# A helical minibinder on the strands of a Pseudomonas lipoprotein

The target was a lipoprotein from Pseudomonas, or possibly one domain of it. Its binding site was a surface of β-strands bordered by loops, and the binder was a helical protein of 79 residues.

Target sequence: MKLRTSLAALMVAASLFGCTTSSTHGVNVNLVATRQNAGQIGTVTLTDWDKKTGLSFFISGAPMGVTLPLRLYSFINNGSCEQPGSVAYAMNDTVNTERQPVRGWSFTRTAPVPLQTLVDGKYSVVVRTASTDGNVDIFCGDIKATEPVK

Starting binder: GISPRELLEKLKKEYKKNFSSAIKFLETLSEKEIKQILKYAEKQAYIASKSSLKKQLMYYQLANQIIMFLFKLEKKKNQ

Modelled complex:
């Protein structure tokens, strides 16, 4: 009785502590403007869509002289912004953006990879202009678990 | 009802707790209310851009949360 009660209590306690897995519903990635887009700010929110990741971008601007309506390509690369690897996922089935009423652009993309895979590995997000605007990288951000900006 | 300003402040409080709390709050709102607070968040991001990059980023993140929720809602309608 004591032994079975102790084992059951230990199993229940271990289940409560050991069965609690870190579950990431969403992460924010701060986008750092490249030299070609200096002074602009952005963020992308990655959201857990089970076997996919939803990405929502907000940026303050793109380089002067870009063609309107603005078309932006986006990628998840292996590696970091400082040491980028190959493209892991291109998110360019659509390249359209929405102009915000006052300033900036927003757009959404999807990647065929679970969010937790991205958070557990070493990946970065890159935003690039279309060929008509020079195919230049304008933002990069390292994917890692971060708290919301306060 | 409640003004878009008050609704956004409540979303902000839930968002600071975690993503799940923010999602649960959005689930209590009508699609019209959600679209109104999105527009208000975008306006607040612009206002913040004049004084605080930290606030601008925060409003961008709130707007993103709302957009991702609206996208999920639209997908549900099309099932």
């Amino acid at each position: 009785m004591k032994l079975r009660t102790s084992l059951a209590a230990l199993m229940v306690a271990a289940s409560l502590f050991g069965c609690t897995t870190s579950s990431t519903h969403g992460v924010n990635v701060n986008l750092v403007a490249t030299r070609q887009n200096a002074g602009q700010i952005g963020t992308v929110t990655l959201t857990d869509w089970d076997k996919k990741t939803g990405l929502s971008f907000f940026i303050s601007g793109a380089p002067m002289g870009v063609t309107l309506p603005l078309r932006l390509y986006s990628f998840i690369n292996n590696g970091s912004c400082e040491q980028p690897g190959s493209v892991a996922y291109a998110m360019n089935d659509t390249v359209n953006t929405e102009r915000q009423p006052v300033r900036g652009w927003s757009f959404t993309r999807t990647a065929p990879v679970p969010l937790q895979t991205l958070v557990d590995g070493k990946y970065s997000v890159v935003v690039r202009t279309a060929s008509t605007d020079g195919n230049v990288d304008i933002f990069c951000g390292d994917i890692k678990a971060t708290e919301p900006v306060k | 009802g409640i003004s878009p300003r008050e609704l956004l402040e409540k979303l902000k409080k839930e968002y600071k707790k975690n993503f799940s709390s923010a999602i649960k709050f959005l689930e209590t709102l009508s699609e019209k209310e959600i679209k109104q607070i999105l527009k208000y968040a975008e306006k607040q991001a612009y206002i913040a851009s004049k004084s605080s990059l930290k606030k601008q980023l925060m409003y961008y993140q709130l707007a993103n949360q709302i957009i991702m929720f609206l996208f999920k809602l639209e997908k549900k309608k099309n099932q």

On the target, the strands presented N28, T43, T45, W49, S56 and F58, while the loops supplied H25, I41, Q100 and R103. The binder laid helix 4 across the strands, with helices 1 to 3 adding contacts around it. All structures and effects on binding described here were computed, not measured, and may be mistaken. Each mutant was built from, and compared with, the best design so far, called the incumbent.

## Helix 4 across the strands

The first mutation, Q61K, replaced a binder glutamine that rested against target N28, T43 and V149. Predicted affinity was essentially unchanged, and the starting design remained the incumbent. The lysine kept N28 and T43, left V149 and hydrogen-bonded to target N30. The new bond may have just offset the lost packing.

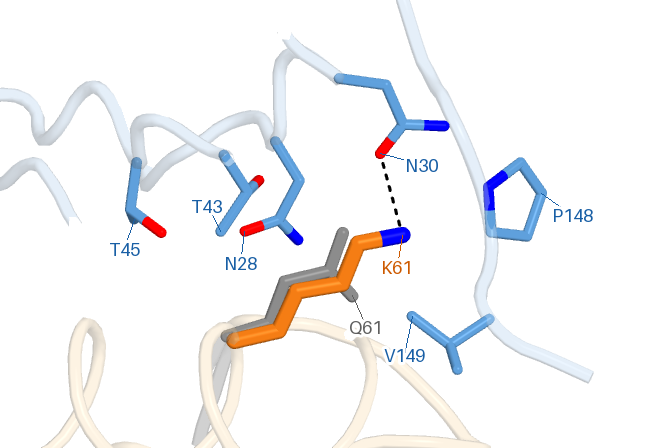
Q61K near target N28, N30 and T43, with the old side chain gray, the new one orange and target residues blue. The close-ups each come from a single predicted structure, whose polar contacts are dashed; the text follows the consensus of the predictions, so the two can differ.

Q56E put a negative charge on a binder residue that leaned on target I41. The modelled interaction got weaker. Although the glutamate formed a salt bridge with target R103, it left I41, and binder Y60 lost I41 and T43. An exposed ion pair, competing with water, perhaps could not repay that packing.

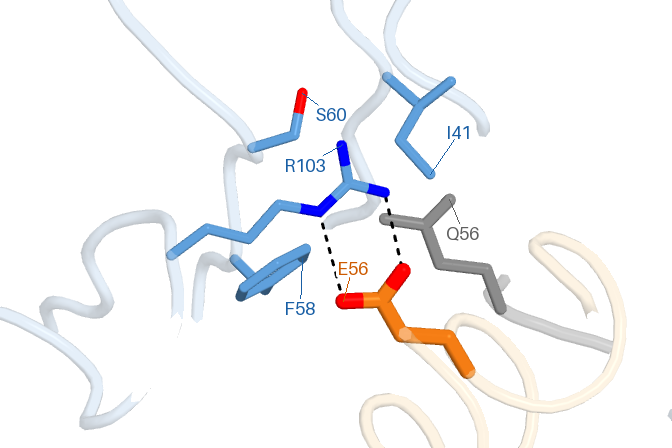
Q56E with target I41, F58, S60 and R103.

In Y60L, leucine replaced a binder tyrosine that spread over target I41, T43, F58 and I59. This mutant scored far below the incumbent. The leucine reached only F58, binder A63 and I67 both lost that ring, and binder N64 lost its hydrogen bond to target T45. The broad tyrosine probably helped seat the whole helix.

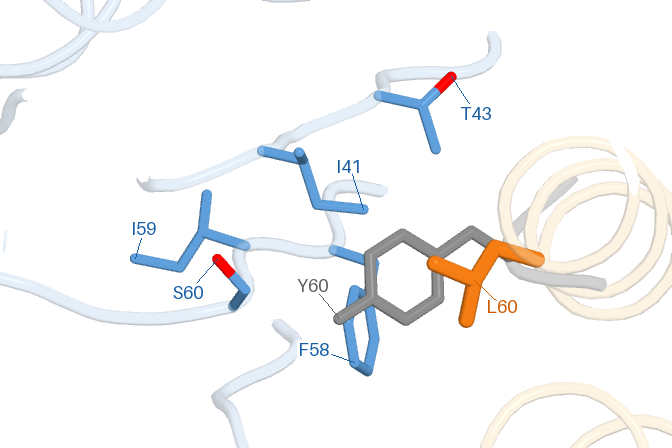
Y60L with target I41, T43, F58, I59 and S60.

Q61E returned to the binder glutamine beside target N28, T43 and V149. Predicted binding was much weaker. Of those partners, the glutamate retained only T43. Unlike glutamine or lysine, a carboxylate cannot donate hydrogen bonds, which may have suited it poorly to this patch of amides and hydroxyls.

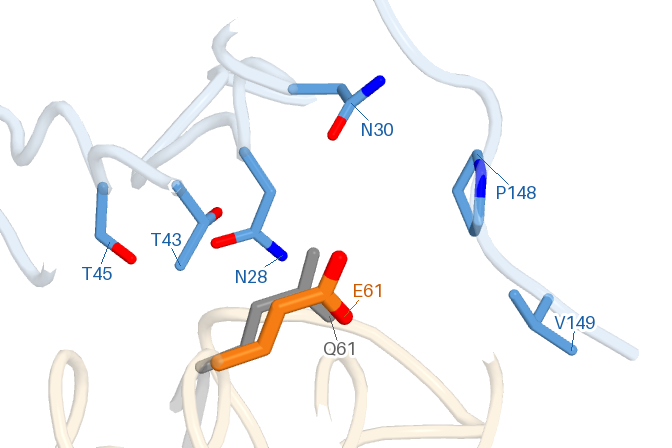
Q61E with target N28, N30, T43 and V149.

Q56V+M58F+I67Y altered binder residues that touched target I41, V149 and F58, respectively. Predicted affinity decreased sharply. The new phenylalanine still met V149, but the valine only grazed I41, and the tyrosine gave up target F58 for glancing contact with target S56 and E98. Poorer cover of the hydrophobic surface was a plausible cause, though no single mutation could be blamed.

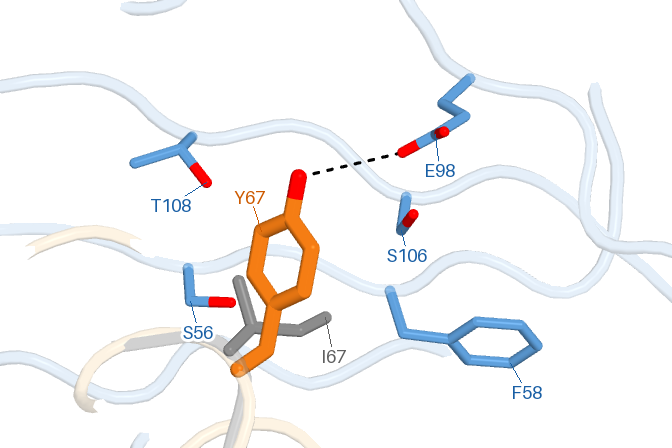
I67Y with target S56, F58 and E98.

## Helix 2 and the H25 edge

F19V removed a binder ring that lay on target G26, V27 and T45. It was predicted to diminish binding severely, and the mutant could not be placed on the target with confidence. Glycine leaves a strand's backbone open to a flat ring, and valine was probably too short to fill that space.

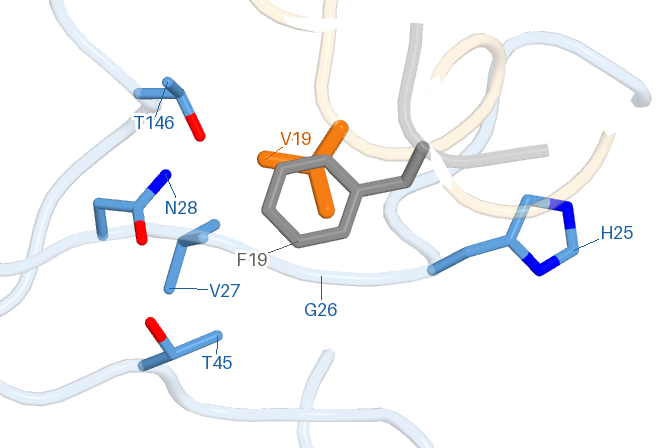
F19V with target G26, V27 and T45.

I23E changed a binder isoleucine with no lasting target contact. The modelled interaction got stronger, and this mutant became the incumbent. The glutamate only brushed target H25, while binder F19 gained H25 and lost V27. A polar group may have suited the histidine's surroundings better, but such faint contact did not fully explain the gain.

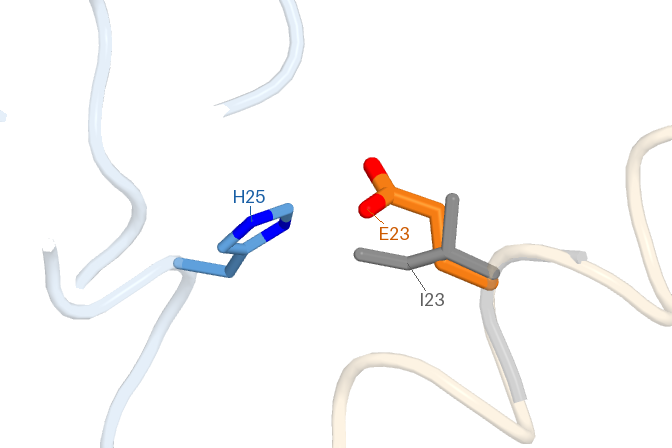
I23E near target H25, with the old binder laid onto the new pose.

## Helix 3 and the Q100–R103 loop

S49D introduced an acid at a binder serine that just reached target R103. Predicted binding was far weaker. The aspartate made a salt bridge to R103, but binder Y60 lost target I41 and I59, and binder E42 lost target F58. The ion pair may have formed at the expense of the central fit.

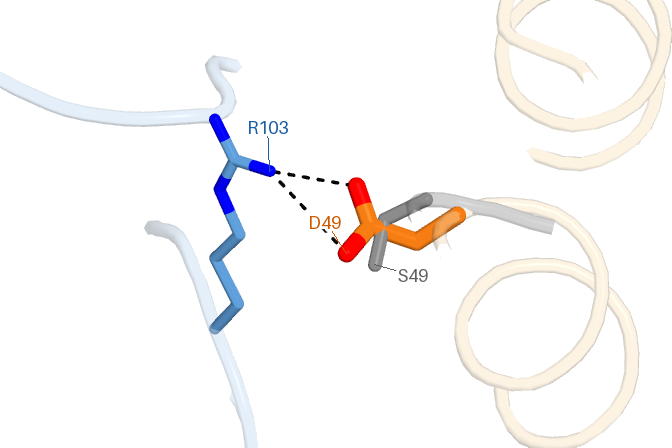
S49D beside target R103.

E42Q neutralized a binder glutamate lying against target F58 and Q100. The mutant scored well below the incumbent. The glutamine hydrogen-bonded to Q100 but no longer packed on F58, suggesting that contact with the ring was worth more than the new polar bond.

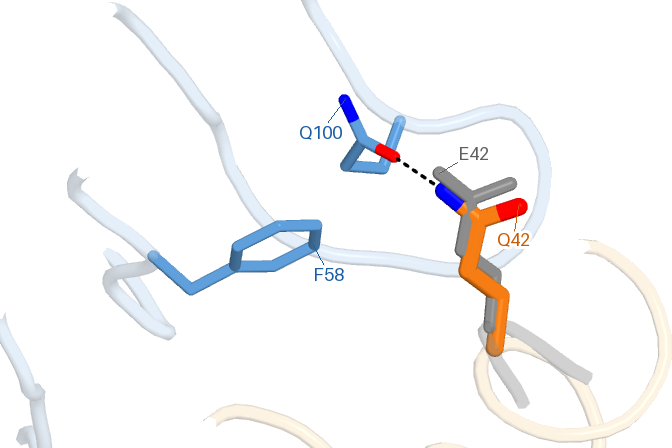
E42Q with target F58 and Q100.

## The N28 patch and the W49 flank

Q61Y placed a ring where the incumbent's glutamine packed on target N28, T43 and V149 and hydrogen-bonded to N30 and T43. Predicted affinity decreased steeply, and no reliable pose emerged. Tyrosine was probably too bulky and rigid for a spot that had accepted slender glutamine and lysine.

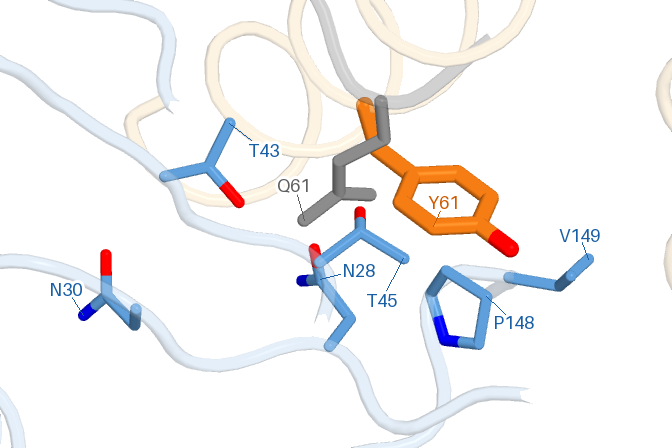
Q61Y with target N28, N30, T43 and V149.

F19I substituted a branched side chain for the binder ring, which now covered target H25, G26 and T45. The modelled interaction got much weaker. Isoleucine reached G26 alone. Together with the valine result, this suggested that the position needed the reach and flatness of a ring as well as hydrophobicity.

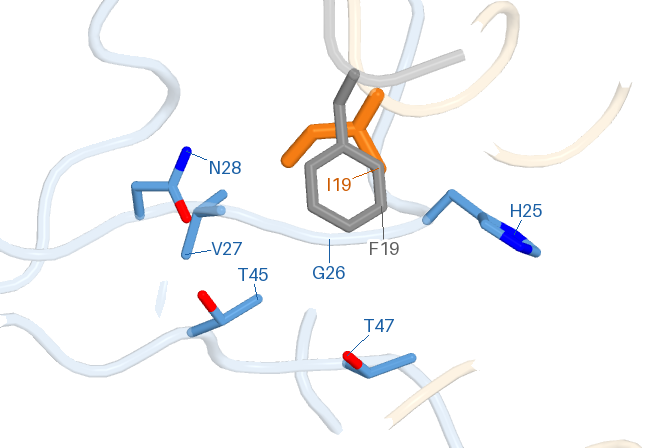
F19I with target H25, G26 and T45.

F71R exchanged a binder phenylalanine that contacted target W49 and T108. Predicted binding held level, and the mutation was not kept. The arginine still lay against W49 and hydrogen-bonded to T108. Its long chain and flat guanidinium group can pack on tryptophan, which may be why it could stand in for the ring.

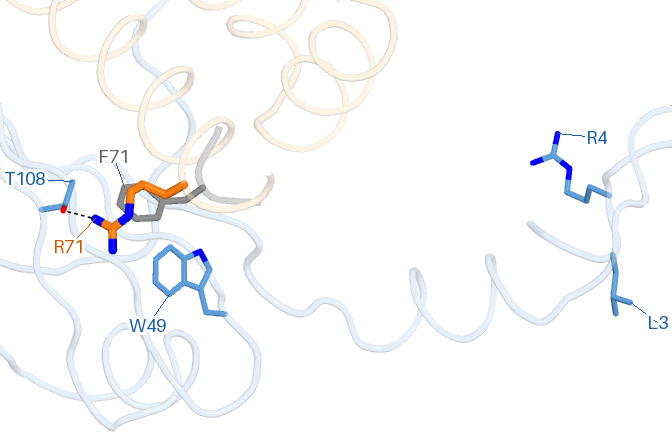
F71R with target W49 and T108.

K76Y altered a lysine near the binder's C-terminus that had no steady partner on the target. The mutant scored below the incumbent. The tyrosine found no partner either, and binder Q61, some distance away, lost its hydrogen bond to target N30. The local contacts offered no explanation.

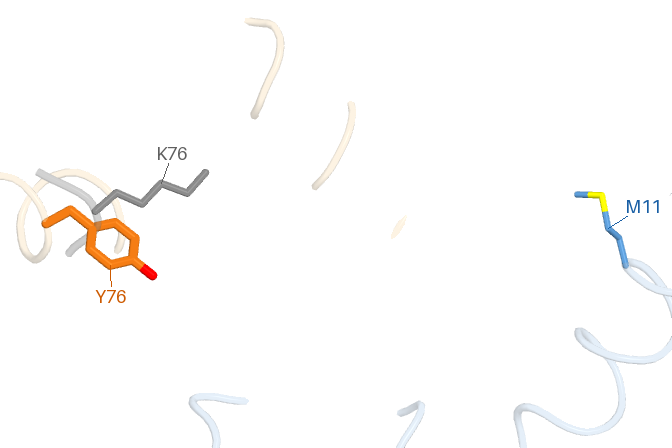
K76Y with target M11.

## The I41 rim and the middle of the sheet

K35L+Q56K+K76E combined two binder positions lacking stable target contacts with Q56, which touched target I41. The combination was predicted to diminish binding greatly. The new lysine stayed on I41 and the other two remained unengaged, while binder Y60 lost I41. Repulsion between that lysine and target R103 was conceivable, but the mutations were not separated.

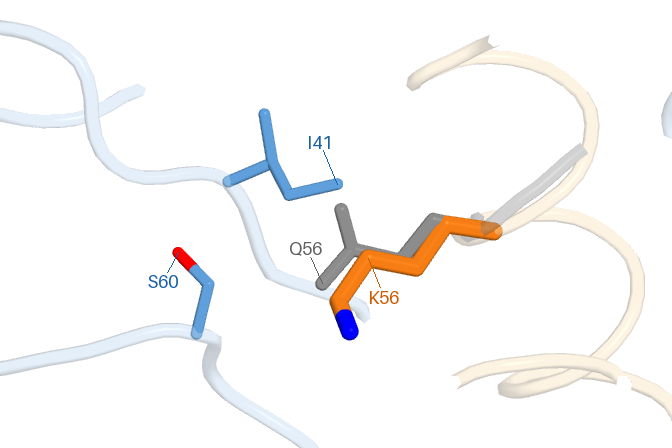
Q56K with target I41 and S60.

E42I+Q56E+Q61K changed the binder glutamate on target F58 and Q100, the glutamine on target I41, and the glutamine bonded to target N30 and T43. Predicted affinity increased, and all three mutations passed into a new incumbent. Binder I42 packed on F58 and Q100, E56 held I41 while forming a salt bridge with R103, and K61 hydrogen-bonded to N30. Binder N64 traded its bond to target T45 for one to the backbone of T43.

In the starting design, Q56E alone had been unfavorable and Q61K neutral. The isoleucine, a natural partner for an aromatic ring, may have steadied an arrangement in which the salt bridge no longer cost I41 packing. However, E42I was never tried alone and I23E was now present, so the credit belonged to the combination.

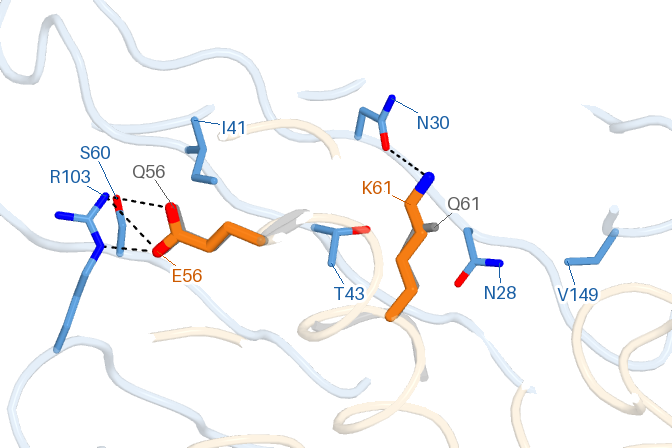
Q61K and Q56E with target N28, N30, I41, T43 and R103.

M68L replaced a binder methionine stretched across target T47, W49, G54, L55 and S56. It was predicted to boost binding and joined the incumbent. The leucine let go of W49, kept the other partners and added T45, while binder N64 regained its hydrogen bond to T45. A more compact, less flexible side chain probably sat more snugly on the strands.

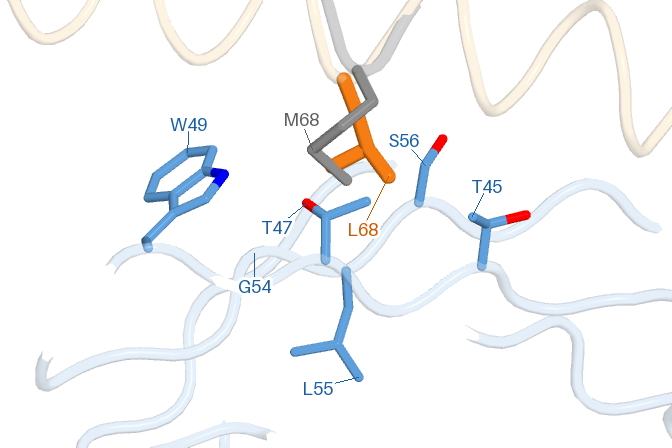
M68L with target T45, T47, W49, G54, L55 and S56.

F19K+Y60T+L68I changed the binder's phenylalanine over target H25 to V27 and T45, its tyrosine over target I41 and F58 to S60, and its leucine over target T45, T47 and G54 to S56. Predicted binding was far weaker, with no trustworthy pose. Removing both rings was the likely cause, given the earlier single mutants, and the effect of L68I itself remained unknown.

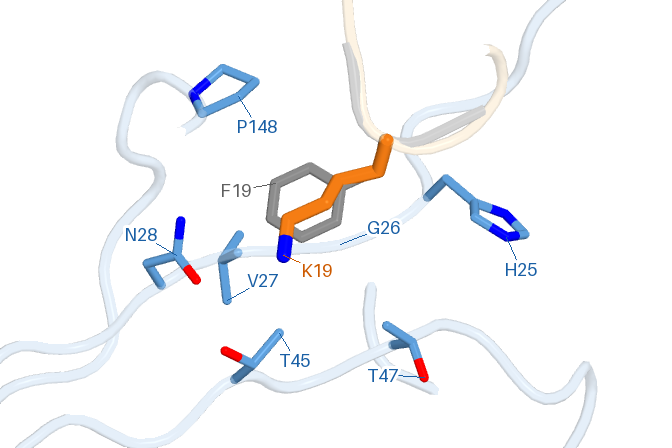
F19K with target H25, G26, V27 and T45, the mutant laid onto the earlier design's pose.

E56D shortened the binder glutamate that packed on target I41 and paired with R103. The modelled interaction got markedly weaker. The aspartate made no steady target contact, and the neighboring binder residues S49, L53 and L57 lost R103, I41 and G42, respectively. With the charge unchanged, the missing methylene pointed to reach as the likely requirement.

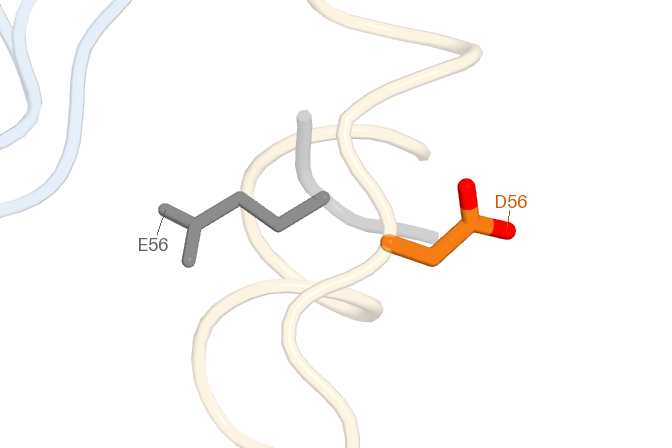
E56D with the old binder laid onto the new pose and no target residue close enough to be drawn.

## The assembled interface

The best design overall carried I23E+E42I+Q56E+Q61K+M68L. It scored far above the starting binder, and its interface was predicted with confidence.

Final binder: GISPRELLEKLKKEYKKNFSSAEKFLETLSEKEIKQILKYAIKQAYIASKSSLKKELMYYKLANQIILFLFKLEKKKNQ

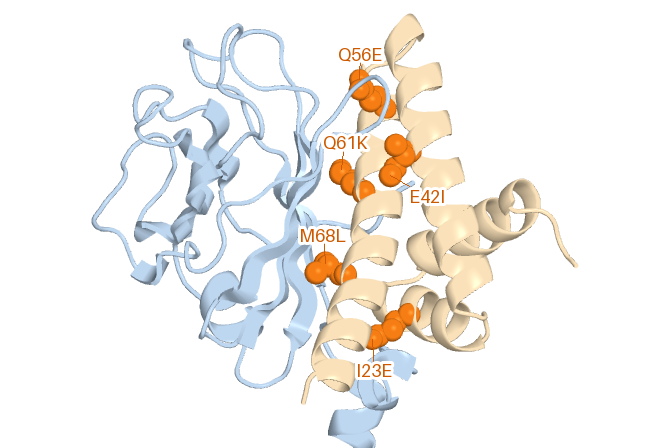
The final complex, with the target pale blue, the binder pale orange and side chains that differ from the start as orange spheres.

The predictions favored broad aromatic side chains at two binder positions: F19 over target G26 and T45, and Y60 over target I41, F58 and I59. Around them, the preferred design used compact hydrophobic residues, with leucine at binder position 68 on the strands and isoleucine at 42 against target F58. Binder N64, never varied, hydrogen-bonded to target T43, T45 and S56 in the middle of the sheet.

Among polar positions, the models favored a slender hydrogen-bond donor, glutamine or lysine, at binder position 61 beside target N28 and N30. They also preferred glutamate at 23, which hydrogen-bonded to target H25 in the final complex. Glutamate at 56, long enough to reach both target I41 and R103, was favored only in company with other mutations. Position 71, against target W49, accepted phenylalanine or arginine.

The predictions disfavored smaller aliphatic replacements for the rings at binder positions 19 and 60, glutamate or tyrosine at 61, glutamine at 42, and aspartate at 49 or 56. Across these mutants, a new salt bridge or hydrogen bond was not expected to help when it came at the cost of packing on target I41 or F58.